The target was riboflavin kinase from Bacillaceae, the enzyme that phosphorylates riboflavin to make FMN. The site spanned one face of a helix, a nearby strand and the loops around them.

Target sequence: MNPIITSIHGKVVSGKQIGRTIGFPTANLYILSELPKLNYGVYGVIVNWKKERIPGIMNIGIRPTFNDGSEVSYEVHLLDFNNNIYHEEISVDIYFLVRNERIFKDSLELVKQIHSDISYVKGKFLFMDHSSEKDKNHFVSM

Starting minibinder, 64 residues: DDDDDDDGTSYDVTLTLKSEAKKNGKTYSLDQTFDIDASNKKELRELIKLLTEIHLDEFEGIVQ

Backbone model:
């Protein structure tokens, strides 16, 4: 298994996006821990919530603020999971960069890219799980 | 209808998809809401199609 790049702890502040980063249902995080020193982009993550470890994708990007400024945003989509975790505190283990942030000409190209990112992350975590547990009669729960 | 030009019309659409299935006596569900911002009807139609496909793929992963 590849080592974790870093871990963060945060609170899901709304089920709705503040600022329209990807037009896709995501958990917006208010970070309670030290902020990660990572390039903007999309990352493969494992979210720890209650006793569950849930694969996800996380966008680290820039969004406008109310005061004509900008701020770093942290948005997570949980894979194959009902994303109704508003107000929950979660821990996010960041494993790998999927891609750098890019500009999309329209929402359709953005959603096509997100769909591809999801497939990539699912495949990558499947291989990482297989590699870290070389006992055919034992596997990590997903 | 067939020849969508960009006439400056934008579409702000909320798509809510709710799925439920029963398998081996257990009930599974997925409830997703997508906020769609599209510049023309063709883009809107393609977004709805793709988001529905994504929803169903994720729901199949939940049901296993």
């Amino acid at each position: 298994m590849n080592p974790i790049i870093t871990s963060i702890h945060g609170k899901v502040v709304s089920g709705k996006q503040i600022g329209r980063t990807i037009g896709f249902p995501t958990a917006n995080l208010y970070i309670l821990s030290e902020l990660p020193k990572l390039n903007y982009g999309v990352y493969g993550v494992i979210v720890n919530w209650k006793k569950e470890r849930i694969p996800g994708i996380m966008n680290i990007g820039i969004r406008p603020t109310f005061n004509d400024g900008s701020e770093v945003s942290y948005e997570v989509h949980l894979l194959d999971f009902n994303n109704n975790i508003y107000h929950e505190e979660i821990s996010v283990d960041i494993y790998f960069l999927v891609r750098n942030e890019r500009i999309f000409k329209d929402s359709l190209e953005l959603v096509k890219q997100i769909h591809s990112d999801i497939s990539y992350v699912k495949g990558k975590f499947l291989f990482m799980d297989h590699s870290s547990e070389k006992d055919k009669n034992h596997f990590v729960s997903m | 209808d067939d020849d969508d030009d960009d006439d400056g019309t934008s579409y702000d659409v909320t798509l809510t998809l709710k799925s439920e299935a029963k398998k081996n006596g257990k009930t599974y569900s997925l409830d997703q809401t997508f906020d769609i911002d599209a510049s023309n009807k063709k883009e809107l139609r393609e977004l709805i199609k793709l988001l529905t496909e994504i929803h169903l793929d994720e729901f199949e992963g939940i049901v296993q």

The binder's helix laid Glu46, Leu47, Leu50, Leu51 and Ile54 along the target helix bearing Ser107, Leu108, Val111 and His115. Further along, binder Glu58 and Ile62 met the target's stretch from His77 to Phe81, while the binder's second strand brought Phe34 against the target loop at Phe24 and Pro25. All structures and outcomes here were computed predictions, and none was verified by experiment.

The E43R/E46Y/L50F mutant was expected to bind the target far less avidly than the parent sequence, the best design at the time. In the binder's helix, Glu43 had sat near the like-charged target Asp106, Glu46 had rested on target Leu108, and Leu50 had contacted target Val111, Lys112 and His115. The mutant could not be placed reliably. The two aromatic rings may have crowded the helices and outweighed any benefit from reversing the charge.

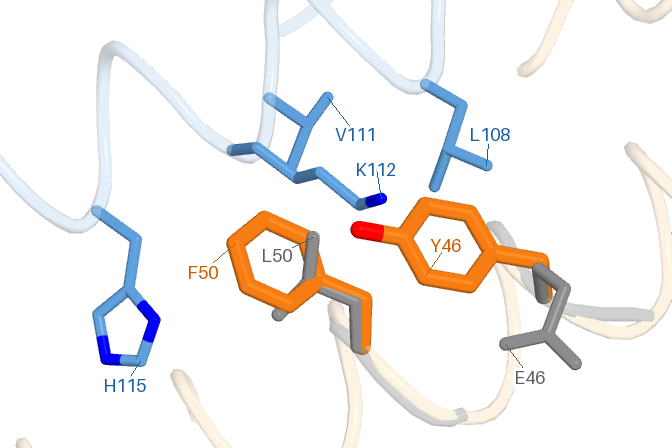
L50F and E46Y overlaid on the parent's pose, with old side chains gray, new ones orange, and target Leu108, Val111, Lys112 and His115 blue. Here and below, any dashes link polar atoms that lie close in one sampled model; the description keeps to bonds found in a majority of the models.

Engineered into the parent sequence, L51F/E58H/I62V greatly loosened predicted binding. These helix positions had supplied nonpolar contact from Leu51 to target Phe24 and Val111, a hydrogen bond from Glu58 to target His77, and contact from Ile62 to target Asp80 and Phe81. With all three altered and no dependable complex to inspect, the loss could not be assigned to one substitution.

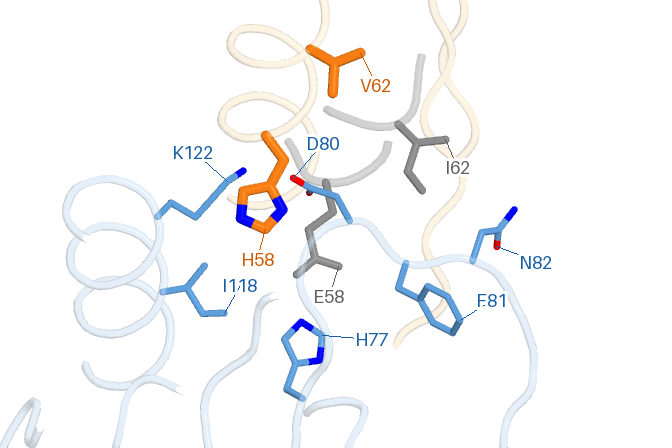
E58H and I62V beside target His77, Asp80, Phe81 and Asn82.

If F34Y/L51F were made, binding would probably be compromised. Binder Phe34, on the strand, and Leu51, on the helix, had both leaned against target Phe24. The mutant's binding mode was uncertain, but an added hydroxyl and a bulkier ring may have fitted poorly into this nonpolar cluster.

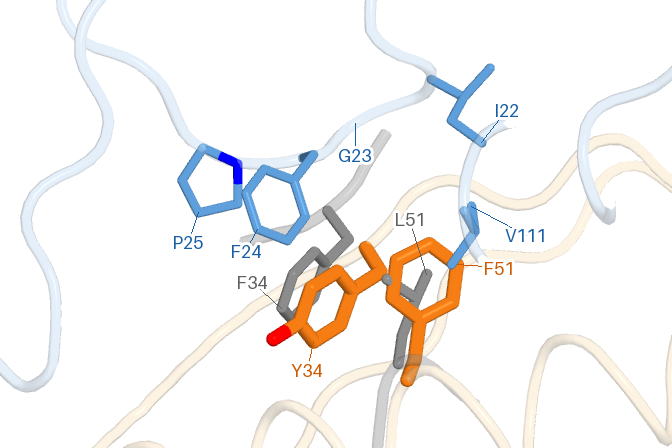
F34Y and L51F with target Ile22, Phe24, Pro25 and Val111.

The L30Y/D31N/D35S mutant was predicted to bind less avidly than the parent sequence. On the binder's strand, Tyr30 met target Asn82 as leucine had, while Asn31 gave up a marginal contact with that residue. Ser35 grazed target Thr21, Ile22 and Gly23, where aspartate had grazed only Gly23. These small shifts did not explain the decline.

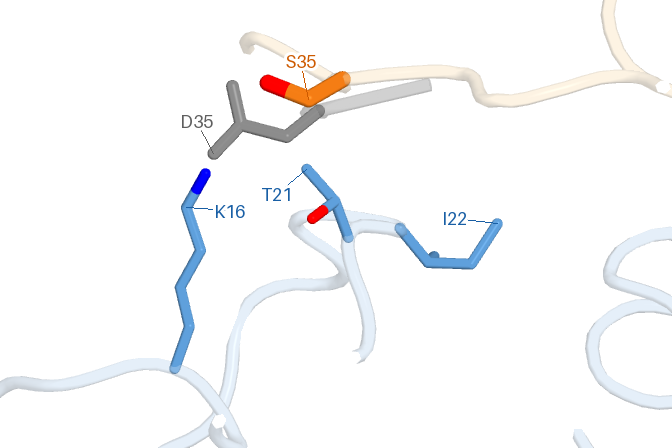
D35S near target Lys16, Thr21 and Ile22.

Introducing D37Q/E46W into the parent sequence sharply weakened modelled binding. Binder Asp37 had made a backbone hydrogen bond to target Ser107, and Glu46 had lain against target Leu108. No trustworthy arrangement emerged for the mutant. Glutamine could in principle have kept a backbone bond, so the bulk of tryptophan was a plausible cause, though it was not tested alone.

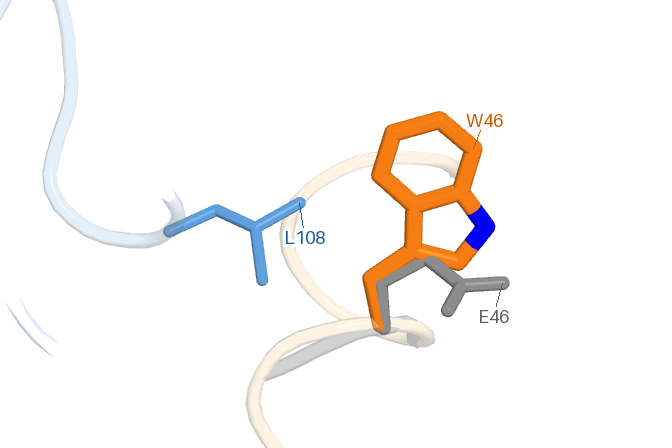
E46W overlaid on the parent's pose, next to target Leu108.

With F34L/E46R/L51I, binding would probably be severely compromised. The design removed the binder's ring from target Phe24 and Pro25, reversed the charge beside target Leu108, and put a β-branched residue where leucine had met target Phe24 and Val111. Its position on the target was unresolved, leaving poorer filling around target Phe24 as only one possible reason.

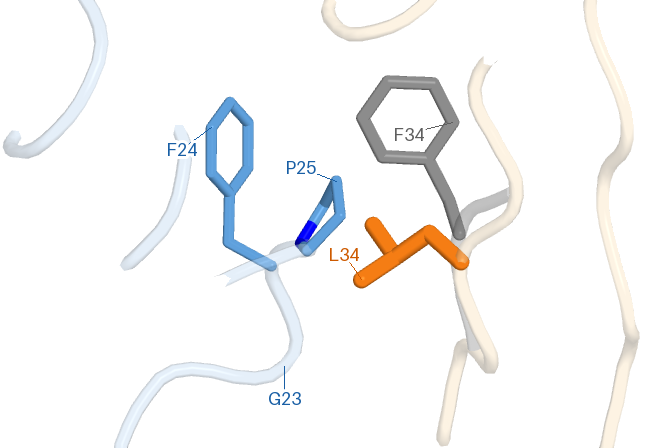
F34L overlaid on the parent's pose, with target Gly23, Phe24 and Pro25.

The F34L/I62H mutant was expected to bind much less avidly than the parent sequence. Besides losing the strand's aromatic ring, it placed a more polar side chain where binder Ile62 had touched target Asp80 and Phe81. No reliable complex was obtained. Two large losses involving F34L suggested that a flat ring suited target Phe24 and Pro25, although both designs carried other substitutions.

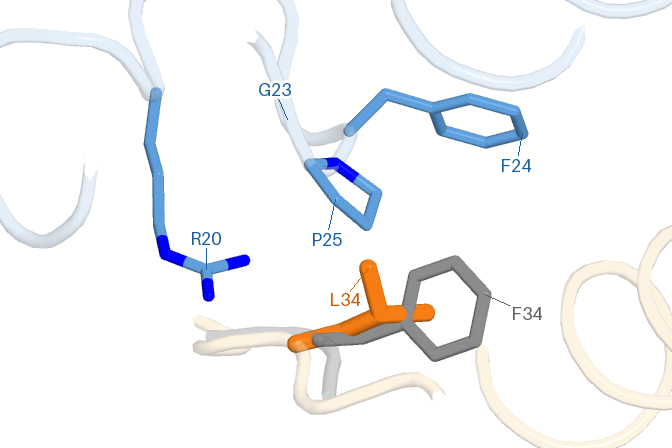
F34L facing target Arg20, Gly23, Phe24 and Pro25.

Built into the parent sequence, E46W/I62F loosened predicted binding. It put large rings near opposite ends of the binder's helix, where Glu46 had met target Leu108 and Ile62 had met target Asp80 and Phe81. The new contacts could not be determined, but extra nonpolar surface at these edges was evidently not enough to help.

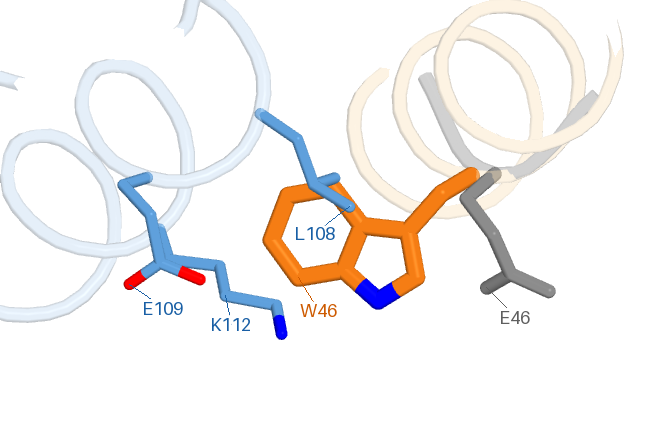
E46W overlaid on the parent's pose, near target Leu108, Glu109 and Lys112.

If L30I/L47A/D57S were made, binding would likely suffer. Binder Leu30 had contacted target Asn82, Leu47 had covered target Ser107, Leu108 and Val111, and Asp57 had only brushed target Asp80 and His115. The mutant's placement was doubtful. Alanine may have left a gap between the helices, though the other substitutions could have contributed.

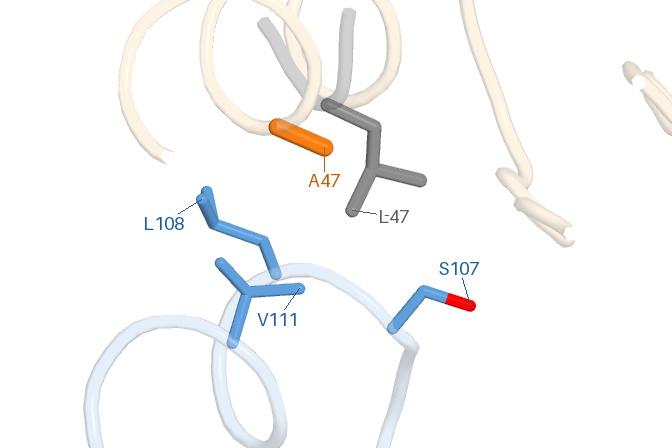
L47A opposite target Ser107, Leu108 and Val111.

The D2E/D3E/D37P mutant was predicted to bind more avidly than the parent sequence. Binder Pro37 kept the backbone hydrogen bond to target Ser107 and added contact with target Ile22, while binder Glu43 gained a hydrogen bond to the backbone of target Leu108. Loop positions 2 and 3 had no lasting target contact before or after. Proline, which restrains the backbone and offers a nonpolar ring, was therefore the likeliest contributor, though it was not isolated. All three substitutions were carried forward, replacing the starting design as the parent sequence.

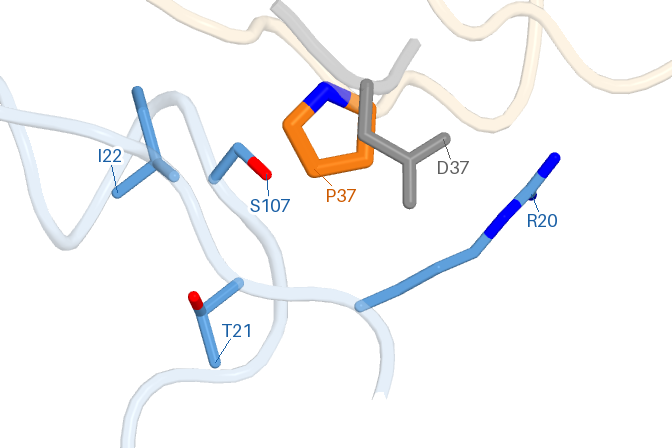
D37P with target Arg20, Thr21, Ile22 and Ser107.

Engineered into this parent sequence, Q32W/L47V tightened predicted binding. On the binder's strand, Gln32 had reached only target Pro25, whereas tryptophan spanned Phe24, Pro25 and His77. In the helix, Val47 kept target Ser107 and Leu108 but no longer reached Val111. Binder Phe34 picked up target Ile22 as Pro37 released it, binder Leu51 left target Phe24, and binder Glu43 lost its bond to the Leu108 backbone. The broad indole may have more than repaid these losses, but the two substitutions were not separated. Both joined the parent sequence.

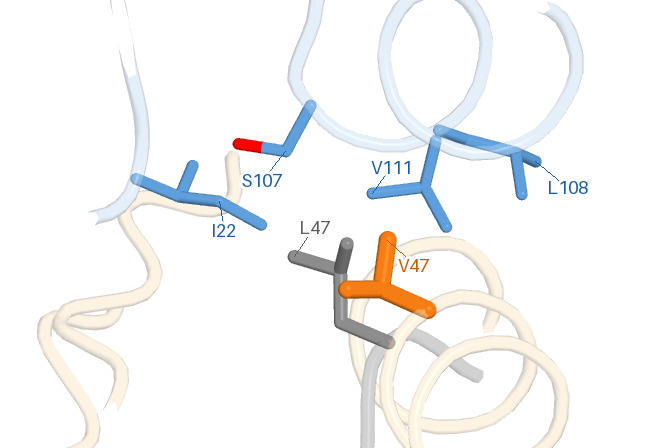
L47V with target Ile22, Ser107, Leu108 and Val111.

If D35W/G61Y were added, binding would probably be badly compromised. Binder Asp35 had formed a main-chain hydrogen bond with the backbone of target Ile22, and Gly61, in the helix, had just skimmed target Asp80. The mutant had no well-defined position on the target. There may have been too little room for a large ring at one or both sites.

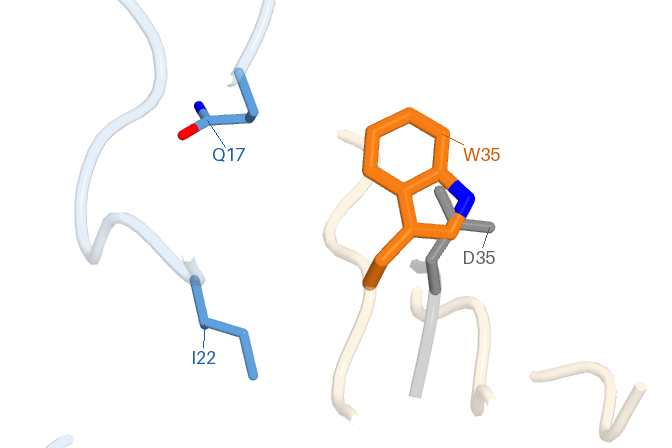
D35W beside target Gln17 and Ile22.

The L51H/I54V mutant was expected to bind far less avidly than the parent sequence. In the middle of the binder's helix, Leu51 had been seated against target Ile22 and Val111, and Ile54 against target Phe24 and His115. The new contacts were unresolved, but burying a polar imidazole while shortening its neighbour plausibly undermined the hydrophobic centre of the interface.

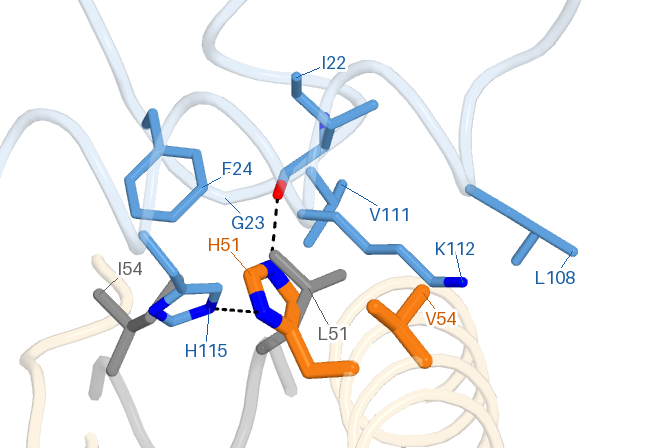
L51H and I54V among target Ile22, Phe24, Val111 and His115.

Placed in the parent sequence, E43Q/I54S greatly loosened computed binding. Binder Gln43 replaced the repulsion from target Asp106 with a hydrogen bond, but lacked glutamate's bond to the backbone of target Ser107. Ser54 still touched target Phe24 and hydrogen-bonded to His115, against which isoleucine had packed. Binder Pro37 regained target Ile22 and Leu51 regained target Phe24, but Phe34 lost its contact with Ile22 and Asp35 its backbone bond to it. The new polar contacts apparently could not make up for the lost nonpolar bulk and backbone bonds.

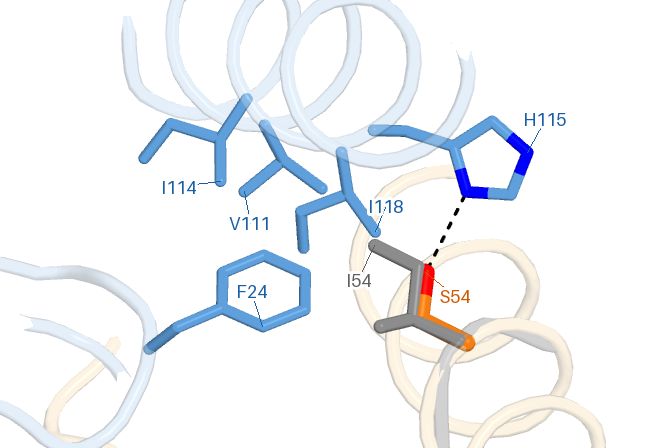
I54S with target Phe24, Val111, Ile114, His115 and Ile118.

Were L30F/E43P made, binding would probably be much weaker. Binder Phe30 met target Asn82, as leucine had. Pro43 touched target Leu108 but gave up glutamate's contact with Asp106 and its bond to the Ser107 backbone, and binder Pro37 lost its own bond to Ser107. Losing both links to that serine may have cost more than relieving the charge repulsion gained.

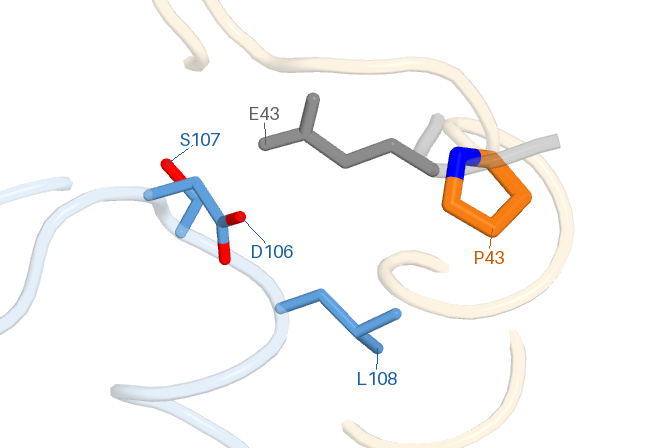
E43P next to target Asp106, Ser107 and Leu108.

The L30K/E58R/I62L mutant was predicted to bind far less avidly than the parent sequence. Binder Lys30 hydrogen-bonded to target Asn82, on which leucine had rested. Arg58 kept the bond to target His77 but exchanged one like-charged target neighbour, Asp80, for another, Lys122. Leu62 only grazed target Asp80 and Asn82, where isoleucine had fitted against Asp80 and Phe81, and binder Asp35 lost its backbone bond to target Ile22. Looser packing and the missing bond were plausible causes.

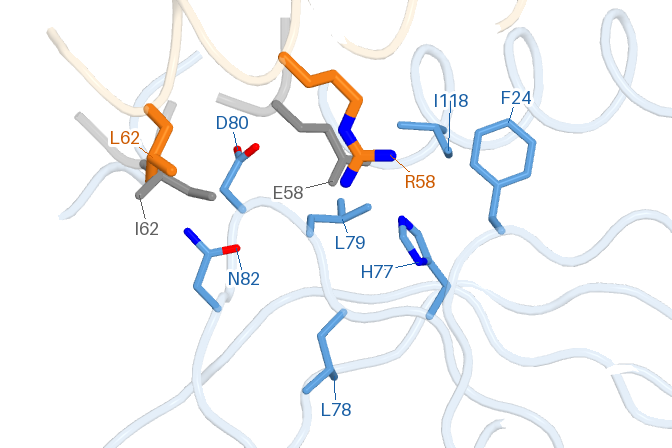
E58R and I62L near target His77, Leu79, Asp80 and Asn82.

The best design overall was D2E/D3E/Q32W/D37P/L47V. It had a confidently modelled interface and was predicted to bind far better than the starting design.

Final sequence: DEEDDDDGTSYDVTLTLKSEAKKNGKTYSLDWTFDIPASNKKELREVIKLLTEIHLDEFEGIVQ

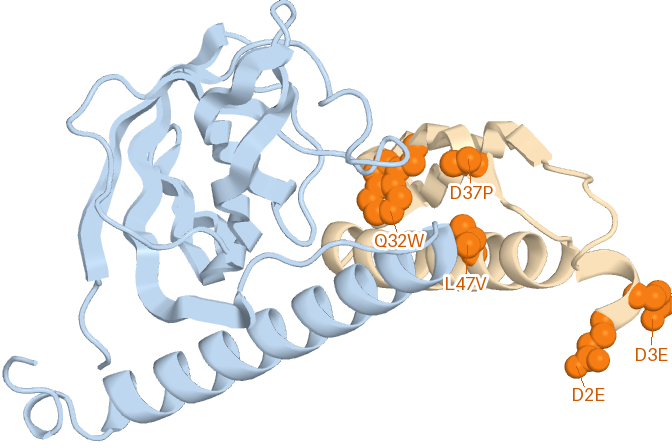
The final complex, with the target pale blue, the binder pale orange, and side chains that differ from the start as orange spheres.

The predictions favored a binder that covered the target's loop from Ile22 to Pro25 with aromatic strand residues, Trp32 and Phe34, and met the target's helix and neighbouring loop with aliphatic ones, Val47, Leu50, Leu51 and Ile54. Around that centre they favored hydrogen bonds involving backbone, from binder Asp35 to target Ile22 and from binder Pro37 and Glu43 to target Ser107. At the other end, the best design retained Glu58 to bond with target His77, Ile62 against Asp80 and Phe81, and Leu30 against Asn82.

Designs fared worse when they put aromatic rings on the binder's helix, shrank Phe34 or Ile54, cut position 47 to alanine, or brought polar groups into positions 51 and 54. Designs that replaced Glu43 or Glu58 also declined, despite the acidic target residues nearby. Because substitutions always came in groups, these preferences were inferred from combinations. Together they pointed to keeping the nonpolar fit and the backbone bonds ahead of adding side-chain hydrogen bonds.